The target was a thermonuclease family protein from Alphaproteobacteria.

Target sequence: MILRLTVLLILTSNASLANDRVTVIDGDTIKYGTTRIRLKEIDAPELGQECKNKTTGFTFDCGEKSKKTLLQLMQSRSIRCKYDARDDKYGRKLGTCFAGELNLNAAMISKGWAVTPDGYPSQYRLLEYGAKEAGRGIWETIFIHPREWRKFKK

Starting nanobody (numbered sequentially, not by an antibody scheme): QVQLVESGGGLVQAGGSLRLSCTASGYTFSIDDMAWYRQAPGKERELVAAIFKGGSTVYADSVKGRFTISRDNTKNTVSLQMDSLKPEDTAVYYCNAAADISDLGYVAQFWGQGTQVTVSS

Folding the sequences together gives this model.
Amino acid sequence: MILRLTVLLILTSNASLANDRVTVIDGDTIKYGTTRIRLKEIDAPELGQECKNKTTGFTFDCGEKSKKTLLQLMQSRSIRCKYDARDDKYGRKLGTCFAGELNLNAAMISKGWAVTPDGYPSQYRLLEYGAKEAGRGIWETIFIHPREWRKFKK
Amino acid sequence: QVQLVESGGGLVQAGGSLRLSCTASGYTFSIDDMAWYRQAPGKERELVAAIFKGGSTVYADSVKGRFTISRDNTKNTVSLQMDSLKPEDTAVYYCNAAADISDLGYVAQFWGQGTQVTVSS
């Protein structure tokens, strides 16, 4: 009677919690435990944002593709983030996150599944231009900049 | 360890010219793209020019027609020819190199130490 529920819940709960500590929300936002982290200096397509492939004309949810790319880059590696001192206006930590040695912010830009914020200098600009030149990710599509897409969702 | 070494900075009068050079060494993978950035006192570091693996180039609007980026892939050297220099071009110039090897768990982005360019009136 004493060992029944607590032991089973501990075993299942601990296994589930250990496996779900990091959640990818979208292509530029993750959740680590209860903390929401915005990947600083990148802007990914929103979930539900559509892109049109320039070659095939096929329209697809490029926000979902961006999210899946971030998930694939993380694999089973340990995740760590370096945070700015200030949260954004939504209470998210602004950070640069790593899967092992892989800078995820940089990798999302280099793969073409995020862009640098419009109108600002960026350390990732060469990676962005490289992705654009190579036609990677959203750079092979007709797309609206995520900042402009958010305005349309008024 | 990858090292980027800049050279060719210095003091020059407005209207003059300088040629910056940067050599990458100490790596075992191909460098895809190379660039020059600059940072003036009190400003953020900004892209000046980039040259891609295939030889195409991009320039900041403020330097178009005056600056020319080039690379020698056999020596992994990028150069920036700076002509018709203005006092506004005064900055520390940084070499930057990039390679996406994220399938191997790494995005290679390296910075040089910087070289000072000063353009006097």

All structures and outcomes described here were predicted by computation, and none was measured experimentally.

## Step 1: A35F, S56Y and G105Y

The starting nanobody was the first reference, the best design so far against which edits were judged. Its A35 rested against target L126, S56 hydrogen-bonded to target E133, and G105 grazed target R77, E101 and L102. With all three made aromatic, the design ranked far worse and was dropped. It could not be placed reliably on the target; crowding was plausible, but no single ring could be blamed.

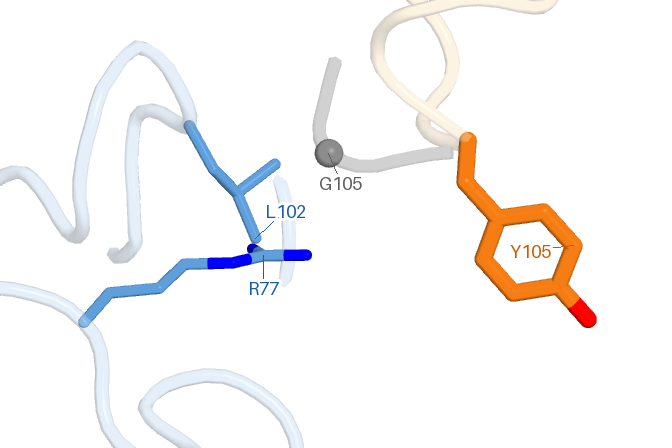
G105Y overlaid on the earlier pose near target R77 and L102, with the old side chain gray, the new orange and target residues blue. Here and below, any dashes link polar atoms that lie close in one sampled model; only those that persist from model to model count as bonds in the text.

## Step 2: G105Y

G105Y was next made alone, at the CDR3 position that skimmed target R77, E101 and L102. The ranking hardly moved, and the reference stood. The tyrosine found no lasting partner, while contacts elsewhere were gained and lost. This tolerance pointed to A35F, S56Y or their combination as the earlier problem.

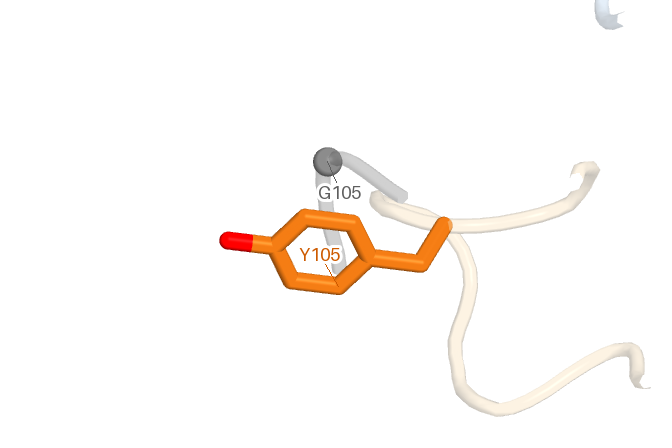
G105Y, with the old binder overlaid on the new pose and no target residue near enough to draw.

## Step 3: D33I and V107E

Binder D33 lay against target L126, and V107 against target L102, A107 and L127. Replacing both brought a large predicted loss, and neither edit was kept. No dependable pose emerged. Burying a carboxylate among nonpolar side chains would be costly, although the branched isoleucine may also have contributed.

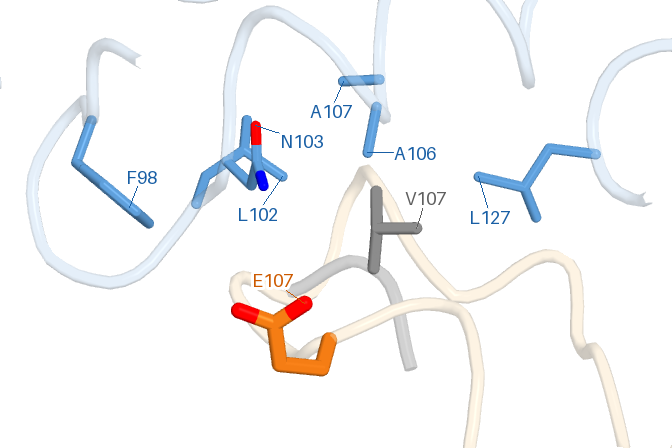
V107E among target F98, L102, N103, A106, A107 and L127.

## Step 4: M34L, F52N and A97M

Binder F52 covered target Y129, G130 and E133, whereas M34 and A97 only brushed target L126. The variant was expected to be a much weaker binder and was discarded. Its placement was uncertain. Asparagine may have removed useful nonpolar surface, or the other edits may have disturbed the nanobody's core.

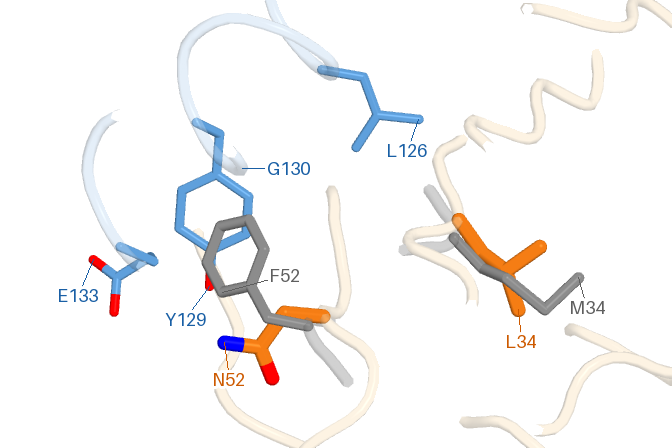
F52N and M34L near target L126, Y129, G130 and E133.

## Step 5: D33V and D100Y

Binder D33 touched target L126, and D100 hydrogen-bonded to target S110. Predicted affinity fell sharply, leaving the reference unchanged. Again no credible pose was found. Both variants with a β-branched residue at 33 had now fared badly, but each carried a second edit that could have been responsible.

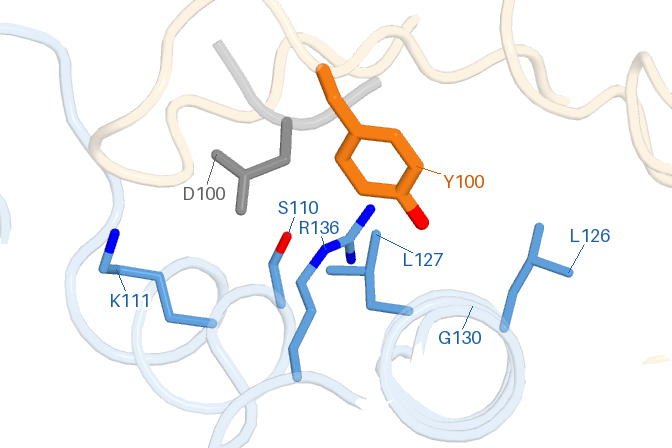
D100Y with target S110, K111, L126, L127, G130 and R136.

## Step 6: S56R and Y106F

Binder S56 hydrogen-bonded to target E133, while Y106 scarcely reached target L102. The edited design ranked far better and became the reference. R56 formed a salt bridge with E133, and F106 settled against L102. Binder Y37 also gained a hydrogen bond to the target's Q123 backbone, although S102 lost its bond to target K111. Charge pairing and closer nonpolar packing both offered explanations, and their shares could not be separated.

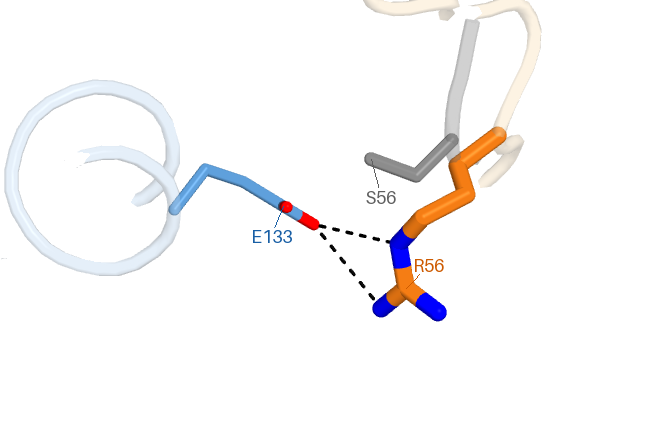
S56R beside target E133.

## Step 7: A97V and F106W

Binder A97 lay at the fringe of target L126, and F106 leaned on target L102. Enlarging both left predicted affinity about level, so neither edit was retained. V97 remained marginal, while W106 additionally reached target R77. The site apparently had room for a larger ring without clearly rewarding it.

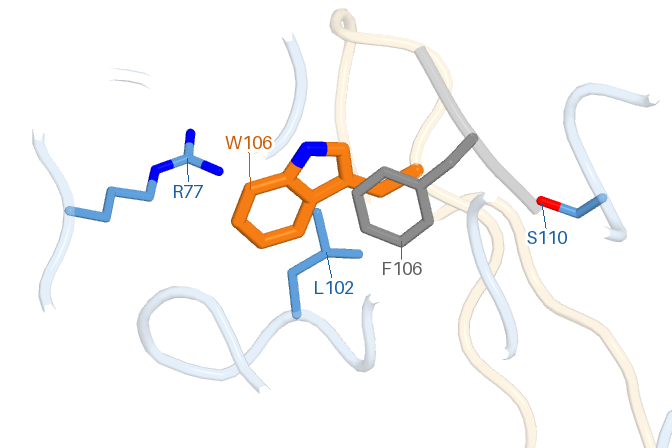
F106W with target R77, L102 and S110.

## Step 8: F52L and G54S

In CDR2, F52 contacted target Y129 and E133, and G54 had no regular partner. The modelled interface improved, and both edits were carried forward. L52 preserved the packing, while S54 added a hydrogen bond to E133. The new donor may have explained the gain, though a better fit of leucine was also possible.

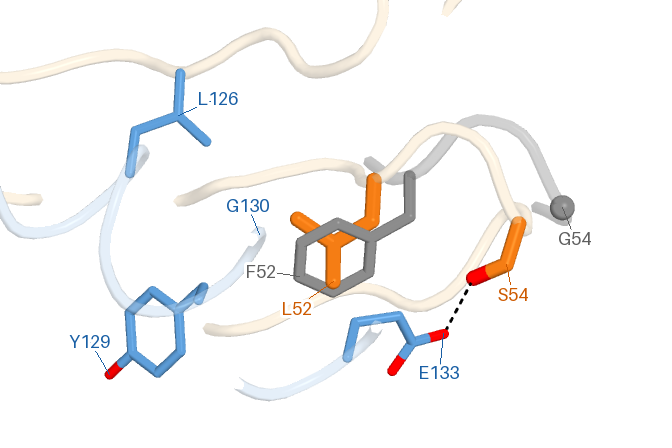
F52L and G54S near target L126, Y129, G130 and E133.

## Step 9: L52I and V58A

Binder L52 and V58 both met target Y129, with L52 also touching target E133. The result was a predicted loss, and the reference was retained. Both replacements kept the same partners, so the contacts alone did not explain it. Alanine's smaller surface or isoleucine's different branching might have loosened the fit.

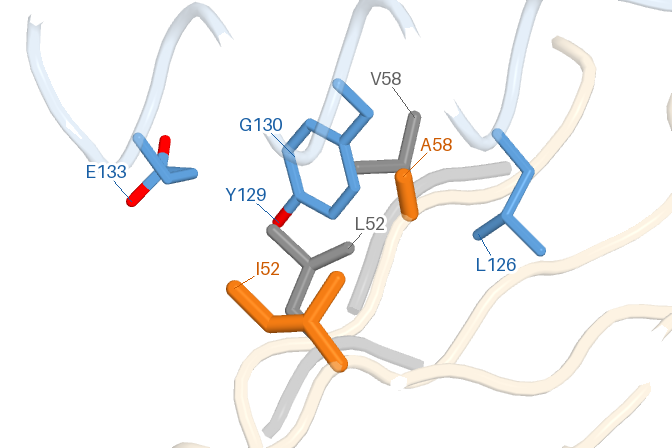
L52I and V58A near target L126, Y129, G130 and E133.

## Step 10: V58Y

Binder V58, which sat against target Y129, was changed alone to tyrosine. Predicted affinity rose, making this the new reference. Y58 kept the contact, and binder A50 now met Y129 too. The broad ring probably helped enclose the target tyrosine more completely.

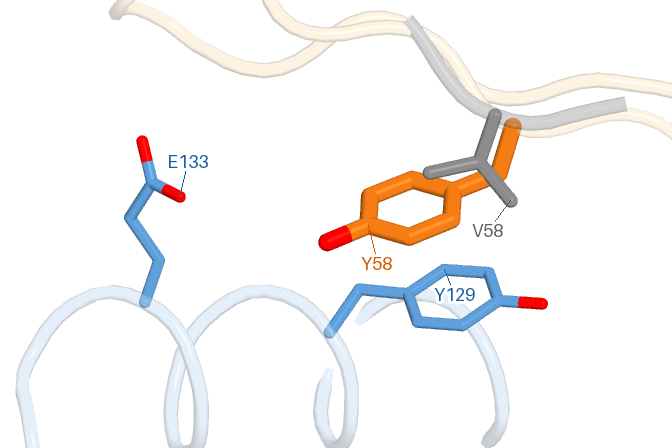
V58Y with target Y129 and E133.

## Step 11: D32E, V107P and A108I

Binder V107 now lay against target S110 and L127; D32 and A108 had no consistent partners. The variant was expected to be a stronger binder, and all three edits were adopted. P107 hydrogen-bonded through its backbone to S110 and touched target R136. I108 lightly met target L102 and L127, while E32 stayed unengaged. Elsewhere, binder F106 reached target A107, and R56 regained a salt bridge to target E133 that had lapsed. Proline may have stabilized a favorable CDR3 shape, but its effect was not isolated.

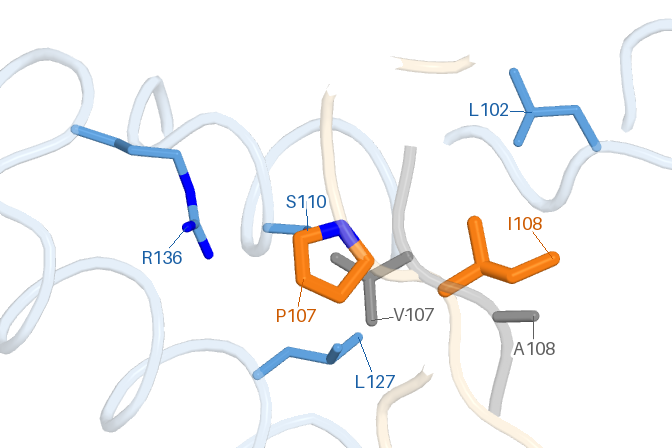
V107P and A108I with target L102, S110, L127 and R136.

## Step 12: D33G

This edit removed the binder side chain at 33, which rested on target L126. The design ranked about the same and was not taken forward. Contact with L126 faded, but binder E32 formed a salt bridge with target R136, and both E32 and L52 reached target G130. These changes may have offset one another; the aspartate appeared dispensable.

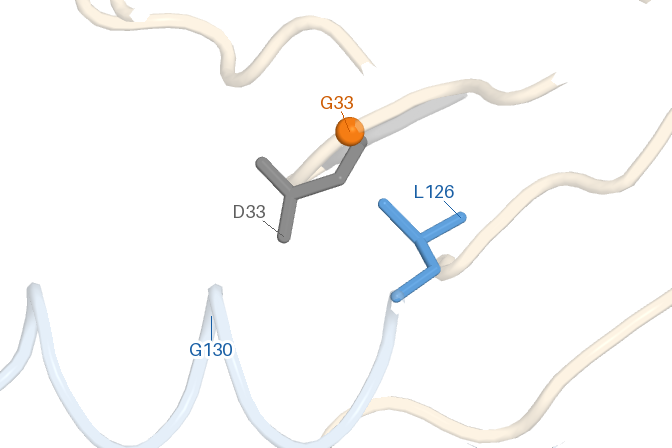
D33G near target L126 and G130.

## Step 13: Y58H, F106L and P107G

Binder Y58 contacted target Y129, F106 spanned target L73, L102, A107 and K111, and P107 engaged target S110 and R136. There was no clear predicted gain or loss, so the reference held. H58 stayed on Y129, L106 retained only L102, and G107 made merely glancing contacts. Compensation may have come from a rearranged CDR3, in which D100 paired with target R136 and the L104 backbone bonded to target K111.

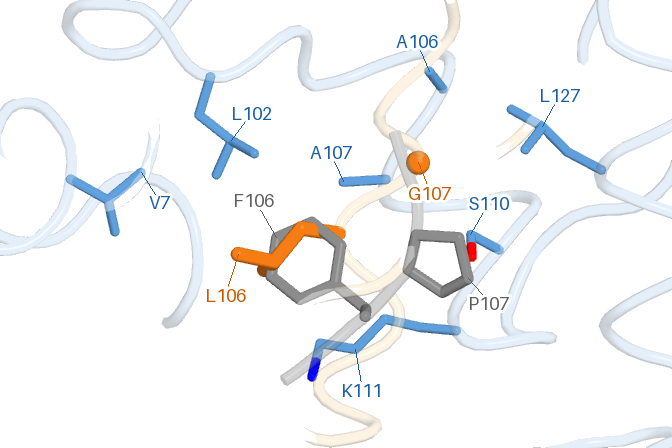
F106L and P107G, with the old binder overlaid on the new pose, near target V7, L102, A106, A107, S110, K111 and L127.

## Step 14: A35L

Binder A35, whose methyl group met target L126, was replaced by leucine. The modelled interface deteriorated severely, and the edit was rejected. No trustworthy pose remained. Together with the A35F variant of step 1, this suggested that L126 left room for only a small side chain here.

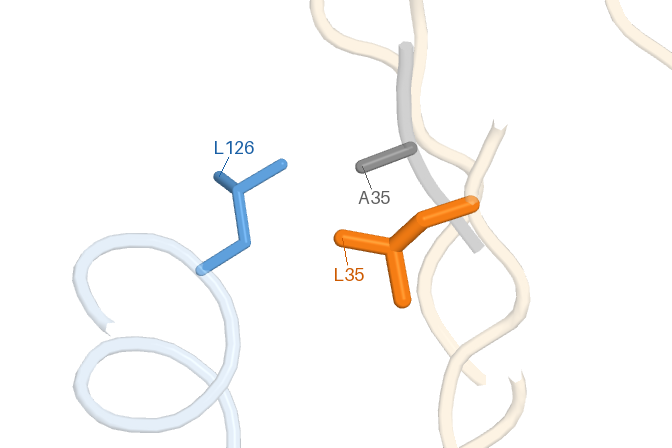
A35L beside target L126.

## Step 15: L52A and Y58N

Binder L52 and Y58 flanked target Y129, and L52 also touched target E133. The pair of edits ranked worse and was set aside. N58 still met Y129, but A52 only grazed E133. Binder S54 lost its hydrogen bond to that glutamate, and the like-charged binder D33 now lay close to it. Reduced packing and electrostatic repulsion could both have contributed.

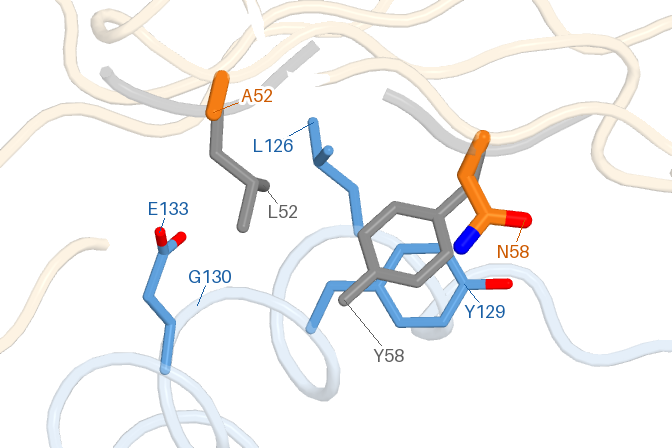
L52A and Y58N near target L126, Y129, G130 and E133.

## Step 16: N96Q and P107W

Binder N96 had little contact with target L126, while P107 hydrogen-bonded to target S110 and touched R136. Predicted affinity fell, and the reference remained. Q96 gained packing on L126 and a bond to the target's Q123 backbone. However, W107 lacked the S110 bond, binder Y37 lost its bond to the target's R125 backbone, and F106 left target A107. The larger side chains may have displaced their neighbors.

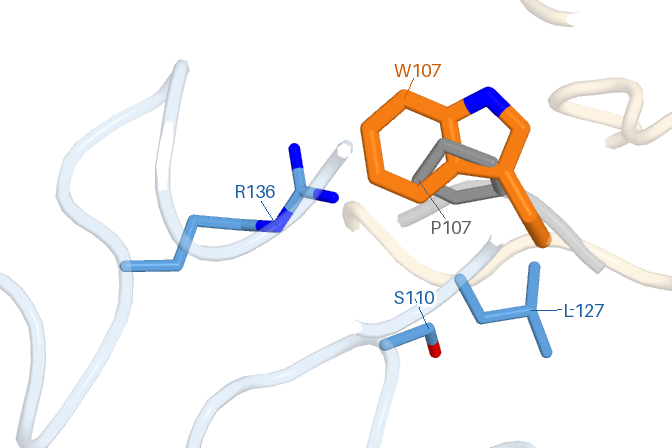
P107W with target S110, L127 and R136.

## What the predictions favor

The best design was that of step 11, which carried D32E, F52L, G54S, S56R, V58Y, Y106F, V107P and A108I. It ranked far better than the start, with a confidently modelled interface.

Final sequence: QVQLVESGGGLVQAGGSLRLSCTASGYTFSIEDMAWYRQAPGKERELVAAILKSGRTYYADSVKGRFTISRDNTKNTVSLQMDSLKPEDTAVYYCNAAADISDLGFPIQFWGQGTQVTVSS

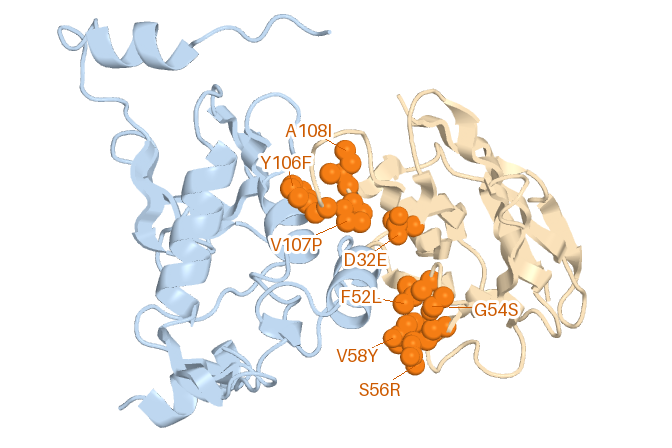
The final complex, with the target pale blue, the binder pale orange and side chains differing from the start as orange spheres.

The predictions favor a binder that closely follows the target helix bearing L126, Y129 and E133. Opposite L126, binder position 35 should stay small, while Y37 hydrogen-bonds to the target backbone at Q123, R125 and L126. Target Y129 is best enclosed by binder L47, A50, L52 and a ring at 58, and target E133 suits a cation at 56 and a hydrogen-bond donor at 54. In CDR3, a hydrophobic residue at 106 covers target L102, and proline at 107 fits beside target S110 and R136, although a variant with glycine there ranked similarly.

The clearest thing to avoid is bulk at binder position 35. Less certain, because they came with other edits, are the predicted penalties for β-branched residues at 33, small or polar residues at 52, alanine or asparagine at 58, and glutamate or tryptophan at 107.